Interviewer: What is the target, and where is the site?

Designer: It is a pyridoxamine 5'-phosphate oxidase N-terminal domain-containing protein from Eubacteriales. The site spans a helix near the N terminus, the loop after it, a short strand and a later helix. All structures and outcomes here are computed, not measured.

Interviewer: The target sequence is: MKNLENVKKLFQDRESVKIFSTVSKEGEIHSIVAGSIMVIDDDTMAVAEVFMNTTCANLENNNKAALLAVKGMESYLVNATMQKRHTDGQLYDNVAKQFAAMNMQIKSVITFTIDKIYDESAGPNGGKQLF

The starting nanobody, numbered sequentially rather than by an antibody scheme, is: QVQLQESGGGLEQAGDSLRLSCAASGLTVSAYTMGWFRQAPGKEREFVAYIRGIDDSTYYTNSVKGRFTISRDNAKNTVYLQMNSLKPEDTAVYYCARSYGWVYLDDPEYVDYWGQGTQVTVSS

Predicted structure:
């Protein structure tokens, strides 16, 4: 996200609400709060899998997701496609260590390719596609 | 008790080298984004270097790139800043920091824990 520093900042902000949305085989939208959503680089998002049985079942059938961050009137939406569900390797090991220090265990780290980004903030830029 | 304790600061001459250490207690450095900031007199605290928790890749502000190296020793729960080819403009109080996030630490707003600071003074 070379030119989208505000998007990176909002997703990393610990006071922002982060929402992870997926679609079932039947077309039902399912949304959960997922505080572990992170921007990895200009092309990639990640989420730690803790308690997300329905979400992960949806992703096995439809690999599209929406990742939303909100704080006050500021909001950004990332449309993304699942890359991989990591259960080993450096990314998984390091995220799992952080969660273990908080007495939490994770099943995986799920990475996503960024497809589109929208500014969903209340104001003149609301609804504008940024990427 | 949770703290980051810097050491190794001092008075150096231009061209010299210095290694700063940041020992953590009550919190881990492993798998967290850790970094160094500095504050010169009359200036705002600025990003110097960080090492990402997710993959250990390293990032540097332009003025220190090629001269400074951040590293960590997980067994010692310690982060280092190796400072080579020191210049007078490197004079500052250096602060160790841990991010509350896993990726970025190029902004003080990402910091969860600050160290106390250690003075580095570089004379001509």
């Amino acid at each position: 996200m070379k030119n989208l520093e505000n998007v990176k900042k909002l997703f990393q902000d610990r006071e922002s609400v982060k929402i992870f949305s997926t679609v079932s085989k039947e077309g039902e939208i399912h949304s959960i709060v997922a505080g572990s959503i992170m921007v990895i680089d200009d092309d990639t998002m990640a989420v730690a899998e803790v308690f997300m049985n329905t979400t992960c079942a949806n992703l096995e059938n439809n690999n599209k997701a929406a990742l939303l961050a909100v704080k006050g009137m500021e909001s950004y939406l990332v449309n993304a496609t699942m890359q991989k569900r990591h259960t080993d390797g450096q990314l998984y090991d390091n995220v799992a260590k952080q969660f273990a220090a908080m007495n939490m265990q994770i099943k995986s780290v799920i990475t996503f390719t960024i497809d589109k980004i929208y500014d969903e903030s209340a104001g003149p830029n609301g609804g504008k596609q940024l990427f | 008790q949770v703290q980051l304790q810097e050491s190794g600061g001092g008075l150096e001459q231009a061209g010299d080298s210095l290694r700063l250490s940041c020992a953590a207690s009550g919190l881990t450095v492993s798998a967290y984004t850790m970094g160094w900031f500095r504050q010169a007199p009359g200036k705002e605290r600025e990003f110097v270097a960080y090492i990402r928790g997710i993959d250990d890749s390293t990032y540097y502000t332009n003025s220190v790139k090629g001269r400074f190296t951040i590293s960590r020793d997980n067994a010692k729960n310690t982060v280092y800043l190796q400072m080579n080819s020191l210049k007078p403009e490197d004079t500052a109080v250096y602060y160790c920091a841990r991010s509350y996030g896993w990726v970025y630490l190029d902004d003080p707003e990402y910091v969860d824990y600050w160290g106390q600071g250690t003075q580095v003074t570089v004379s001509s």

How do they meet?

Designer: CDR1 and CDR2 lie along the later helix, with binder R52 reaching the strand. In CDR3, W102 rests against target M38, Q98 and F99, Y104 spans the early helix and strand, and D112 forms a salt bridge with target R14.

Interviewer: Each step edits the parent, the best design so far. What does S30→T/G101→I/D112→N do?

Designer: Predicted affinity rises, and this becomes the parent. T30 gains a backbone hydrogen bond to target K97. Where glycine only grazed target Q12, I101 lies against target N94 and Q98, its backbone bonding to the latter. N112 gives up the salt bridge. The new helix contacts may outweigh that loss, but no edit can be credited alone.

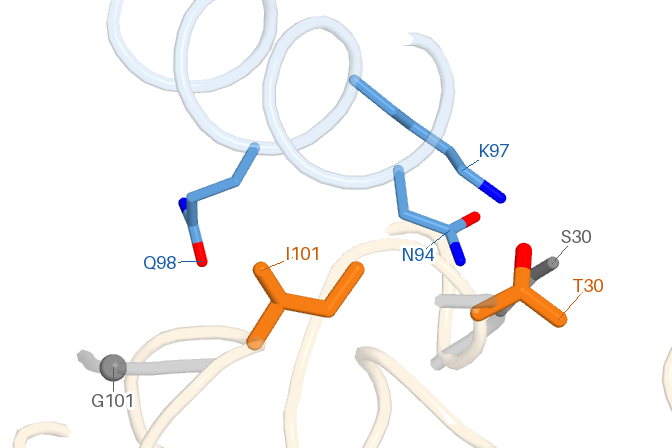
G101→I and S30→T near target N94, K97 and Q98, with the old binder laid onto the new pose, old side chains gray, new ones orange and target residues blue. In every panel, a dashed line is a polar contact in that particular model; only those that persist from model to model count as bonds in the text.

Interviewer: What about Y32→N/I101→L?

Designer: Predicted affinity falls sharply. In the parent, Y32 touches target Q98 and A101, and I101 meets the same helix. The variant cannot be placed reliably, so blaming the lost ring or the altered branching is only inference.

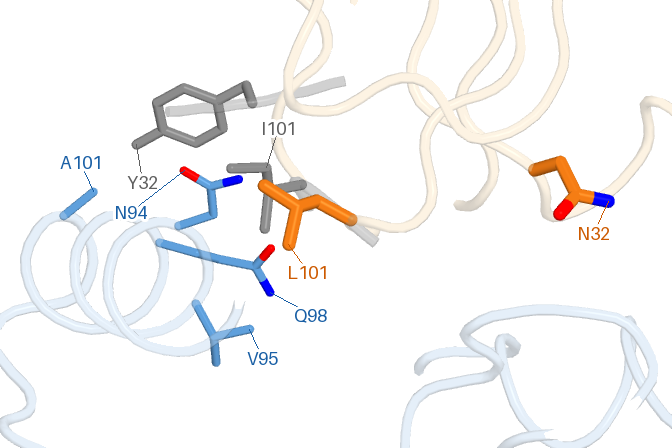
Y32→N and I101→L near target N94, V95, Q98 and A101.

Interviewer: And I101→Q alone?

Designer: It ranks far lower, with no dependable pose. Glutamine is longer and more polar than isoleucine, which suggests that the surface at target N94 and Q98 prefers a compact hydrophobic partner, although both residues are polar.

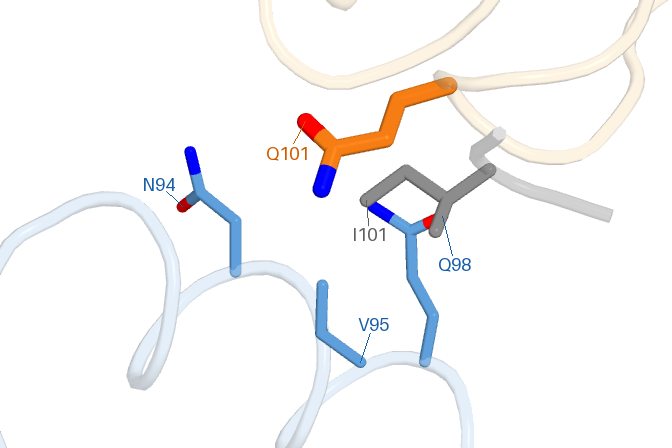
I101→Q beside target N94, V95 and Q98.

Interviewer: How does T30→R/D106→L fare?

Designer: The predicted effect is strongly negative. Binder D106 sat near the like-charged target E5, but any relief from removing it does not show. Neither new residue holds a contact, the bond to target K97 goes, and the binder shifts, losing I54's backbone bond to target N94.

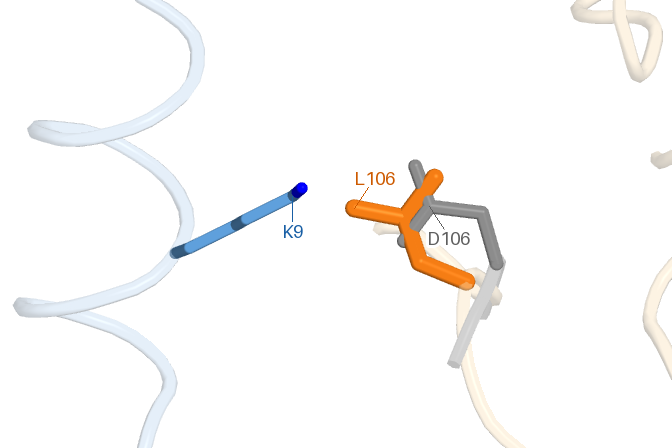
D106→L with target K9.

Interviewer: What happens with I54→F/Y104→H?

Designer: Predicted binding is greatly reduced. I54 had nestled against the hydrophobic target L91 and V95. Y104 lay against target K8 and Q12 and hydrogen-bonded to the backbone of target I40. Either fit could be spoiled, but the variant's placement is too uncertain to tell.

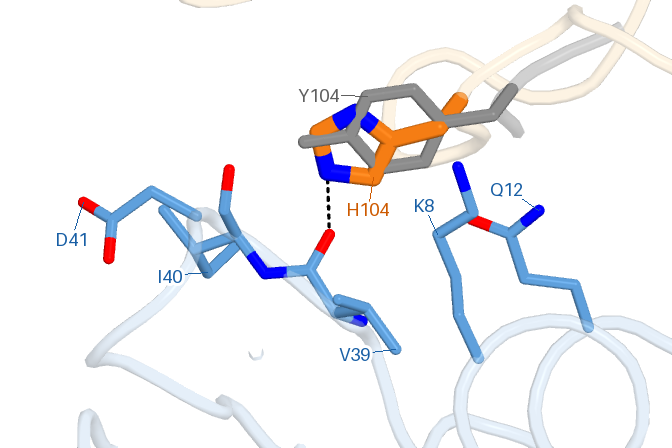
Y104→H among target K8, Q12, V39, I40 and D41.

Interviewer: And Y104→V by itself?

Designer: Predicted affinity decreases steeply, and no trustworthy pose emerges. Valine is probably too short to span the early helix and strand as tyrosine does, so hydrophobicity alone seems insufficient here.

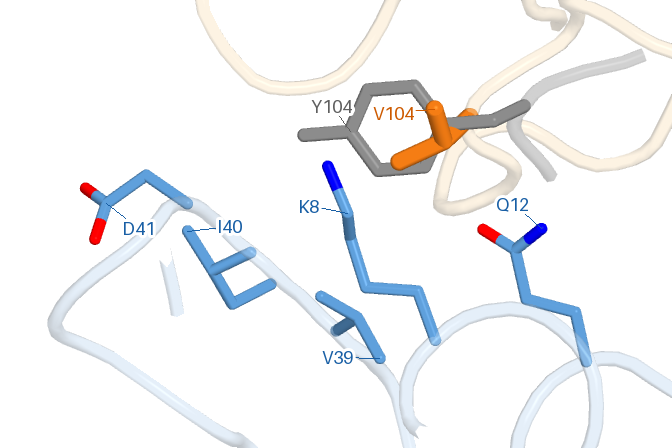
Y104→V among target K8, Q12, V39, I40 and D41.

Interviewer: What does Y32→W/Y104→R give?

Designer: A design that ranks much lower. W32 keeps target Q98 but loses target A101. R104 still holds target Q12, yet loses target K8 and the bond to the strand. A positive charge may sit poorly beside that lysine, though the tryptophan could also contribute.

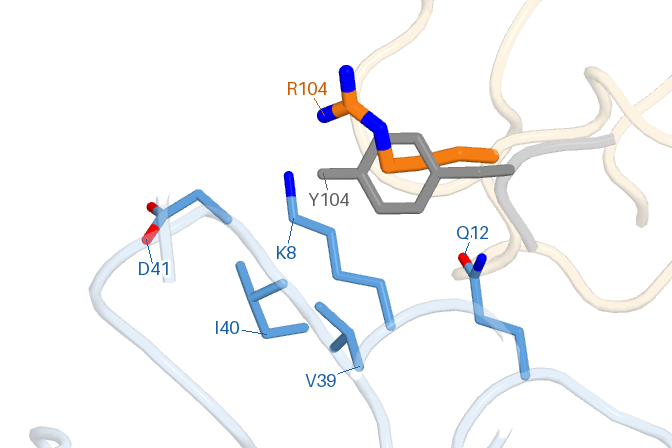
Y104→R with target K8, Q12, V39, I40 and D41.

Interviewer: How about T30→Q/Y32→R/E109→D?

Designer: Predicted affinity falls a long way, and the pose is unresolved. T30 and Y32 had engaged the later helix, where arginine might be repelled by target K97. Aspartate at binder position 109 retains the negative charge that lay near target D13.

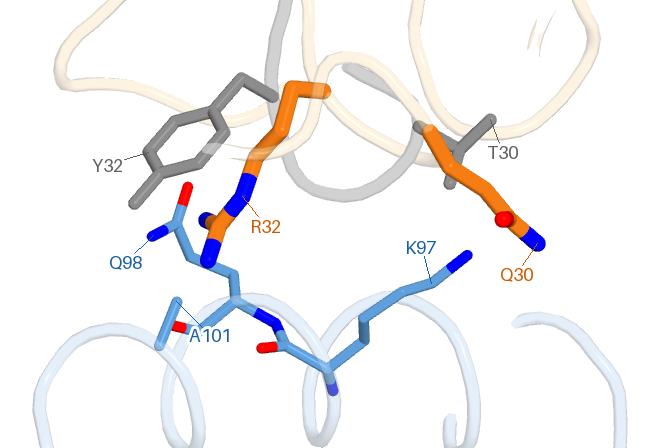
T30→Q and Y32→R, laid onto the earlier design's pose, near target K97, Q98 and A101.

Interviewer: What comes of I54→Q/Y100→L/I101→Y?

Designer: The predicted effect is negative and large. All three parent residues touched the later helix, I54 at target L91 and V95, the others at target Q98. Polarity at 54 or bulk at 101 could be responsible, but there is no credible pose to inspect.

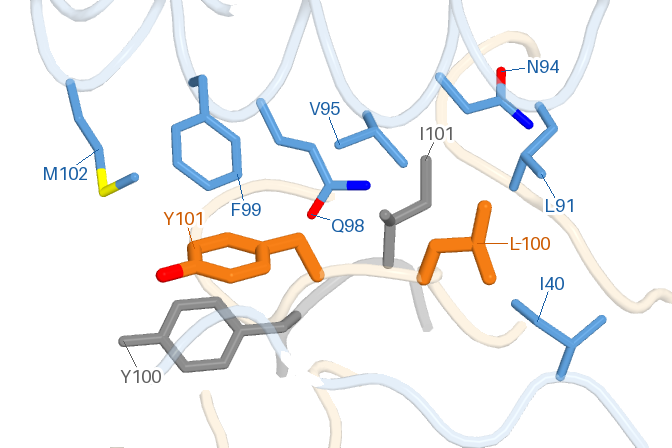
Y100→L and I101→Y with target residues including N94, V95, Q98 and M102.

Interviewer: And Y110→D?

Designer: Predicted binding is improved, making this the parent. Tyrosine lay against target K9 and Q12, whereas aspartate hydrogen-bonds to that glutamine. Binder D107 gains a salt bridge with target K9, and binder Y100 and N112 engage target R14, although Y104 loses some packing. A small acidic residue plausibly suits this polar, positively charged patch.

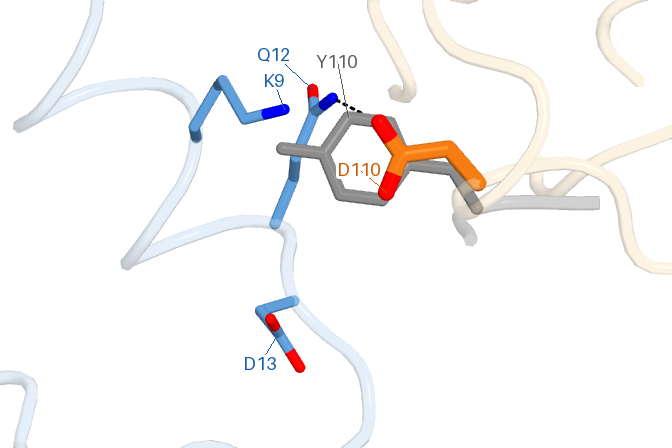
Y110→D beside target K9, Q12 and D13.

Interviewer: What does A31→T/I101→P/D110→L do?

Designer: Predicted affinity decreases greatly, leaving no reliable pose. A31 had touched target K97. Proline constrains the backbone and lacks an amide hydrogen, which could disrupt position 101's bond to target Q98, while leucine cannot reproduce D110's bond to target Q12.

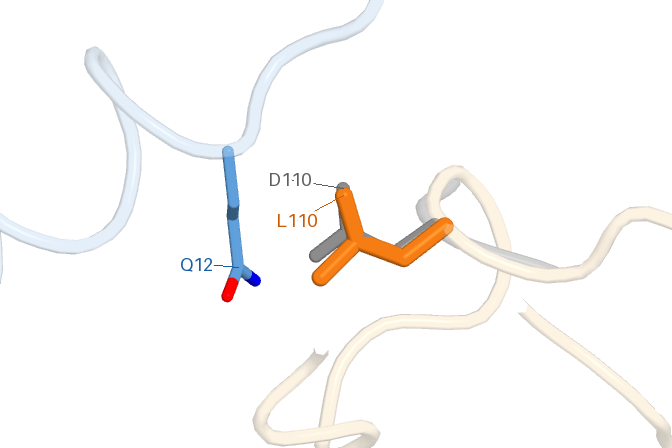
D110→L, laid onto the earlier design's pose, beside target Q12.

Interviewer: What about V103→L/Y104→N?

Designer: It ranks far below the parent. The binder shifts, and L103 meets target R14, where valine had only brushed target Q12. N104 bonds to the backbone of target K9 and Q12 but drops tyrosine's strand contacts, and binder R52 loses its bond to target I40. Slipping from the strand may be the cost.

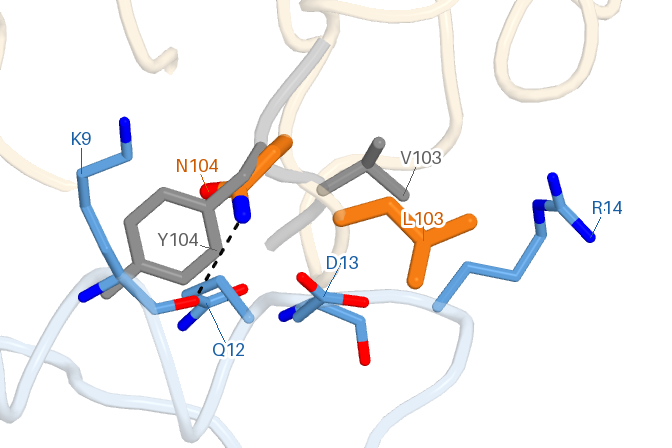
V103→L and Y104→N near target K9, Q12, D13 and R14, with the old binder laid onto the new pose.

Interviewer: How does A31→V/N112→T fare?

Designer: Predicted affinity increases, and both edits carry forward. V31 keeps alanine's contact with target K97 and also reaches target Q98. T112 stays against target R14 without asparagine's hydrogen bond. Valine's added surface may help, though the two edits are not separated.

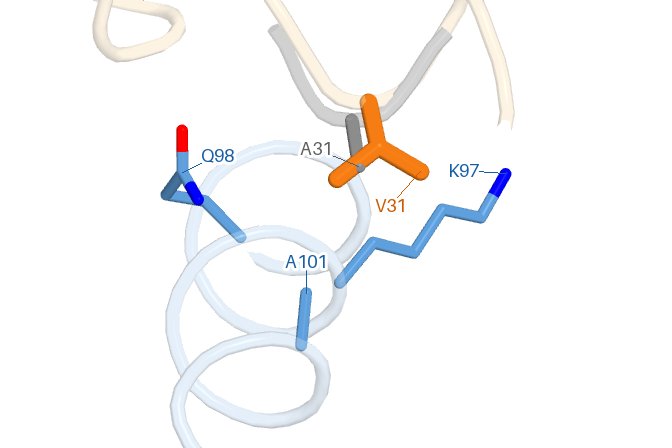
A31→V beside target K97, Q98 and A101.

Interviewer: And Y100→F/Y104→F?

Designer: Predicted binding is essentially unchanged, so the parent stays. F100 keeps target R14 but loses target Q98 and M102. F104 loses target K8 and the bond to target I40, but rests on target V39 and keeps its backbone bond to target Q12. The rings appear to matter more than their hydroxyls.

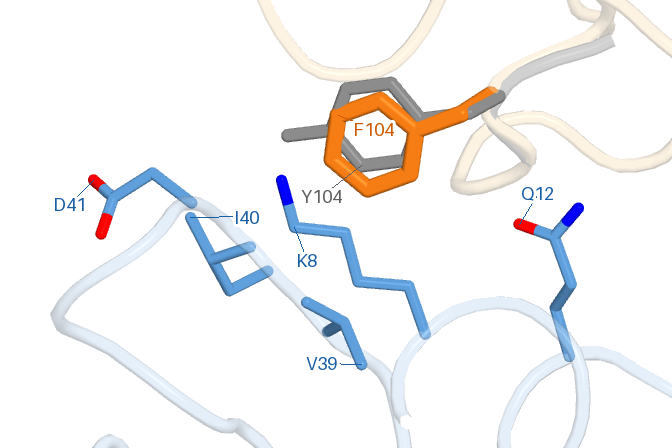
Y104→F among target K8, Q12, V39, I40 and D41.

Interviewer: What happens with V31→T/I101→P?

Designer: Predicted affinity falls heavily, and the binder's position becomes uncertain. Both parent residues pressed against target Q98. Threonine keeps valine's shape while adding polarity, so proline's backbone constraint seems the likelier culprit, though it is not isolated.

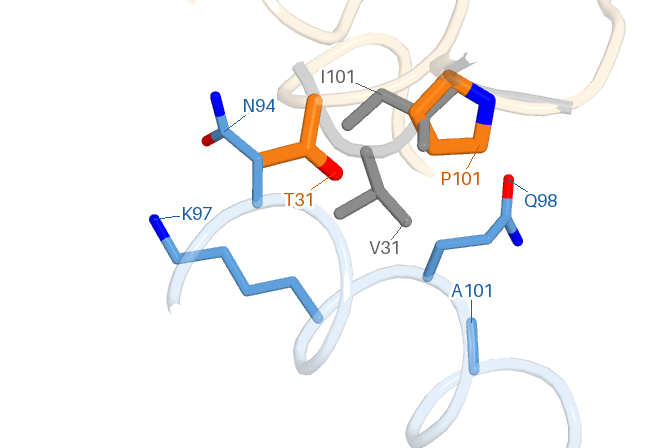
V31→T and I101→P, laid onto the earlier design's pose, near target N94, K97, Q98 and A101.

Interviewer: How about Y32→H/V103→D/V111→Y?

Designer: Predicted binding is much reduced, with no convincing pose. Y32 had contacted target Q98, V103 skimmed target Q12, and V111's backbone bonded to target R14. New charge or bulk might distort CDR3, but the contacts do not identify a cause.

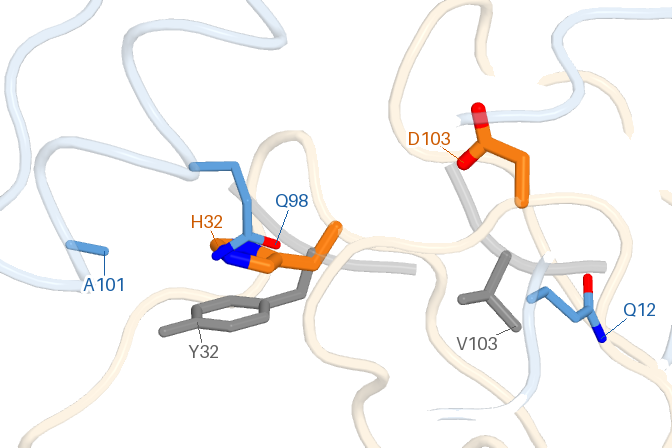
Y32→H and V103→D, laid onto the earlier design's pose, with target Q12, Q98 and A101.

Interviewer: And V103→L alone?

Designer: It ranks far lower. Leucine makes fuller contact with target Q12 than valine does, but binder D107 loses its salt bridge with target K9, and D110 and T112 lose contacts with target R14. The larger side chain may push the rest of CDR3 out of place.

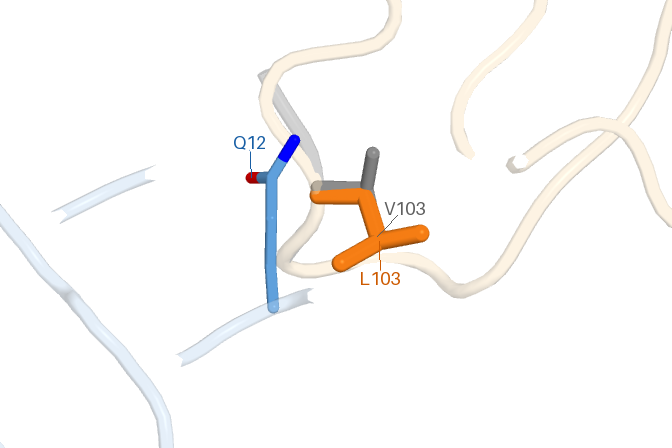
V103→L beside target Q12.

Interviewer: Which design is best overall?

Designer: The one carrying S30→T/A31→V/G101→I/Y110→D/D112→T. It ranks far higher than the start, and its interface is predicted with confidence.

Its sequence is: QVQLQESGGGLEQAGDSLRLSCAASGLTVTVYTMGWFRQAPGKEREFVAYIRGIDDSTYYTNSVKGRFTISRDNAKNTVYLQMNSLKPEDTAVYYCARSYIWVYLDDPEDVTYWGQGTQVTVSS

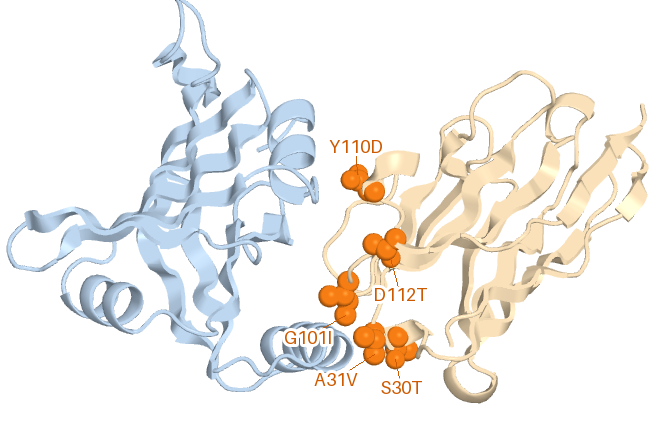
The whole final complex, target pale blue and binder pale orange, with side chains that differ from the start as orange spheres.

Interviewer: What does this target want from a binder?

Designer: Along the later helix, the predictions favor hydrophobic and aromatic side chains around target Q98: binder V31, Y32, I101 and W102, with I54 against target L91. On the strand, binder R52 bonds to the backbone, though neither it nor W102 is varied. Binder position 104 favors a six-membered aromatic ring, and phenylalanine is tolerated at 100 and 104 together. Near target K9, Q12 and R14, the predictions favor acidic binder residues at 107 and 110, with a small valine at 103.

They disfavor glutamine at binder position 101, leucine at 103 and valine at 104, each costly on its own. Proline at 101, replacements for Y32, and histidine, arginine or asparagine at 104 also look worth avoiding, though that evidence comes only from combined edits.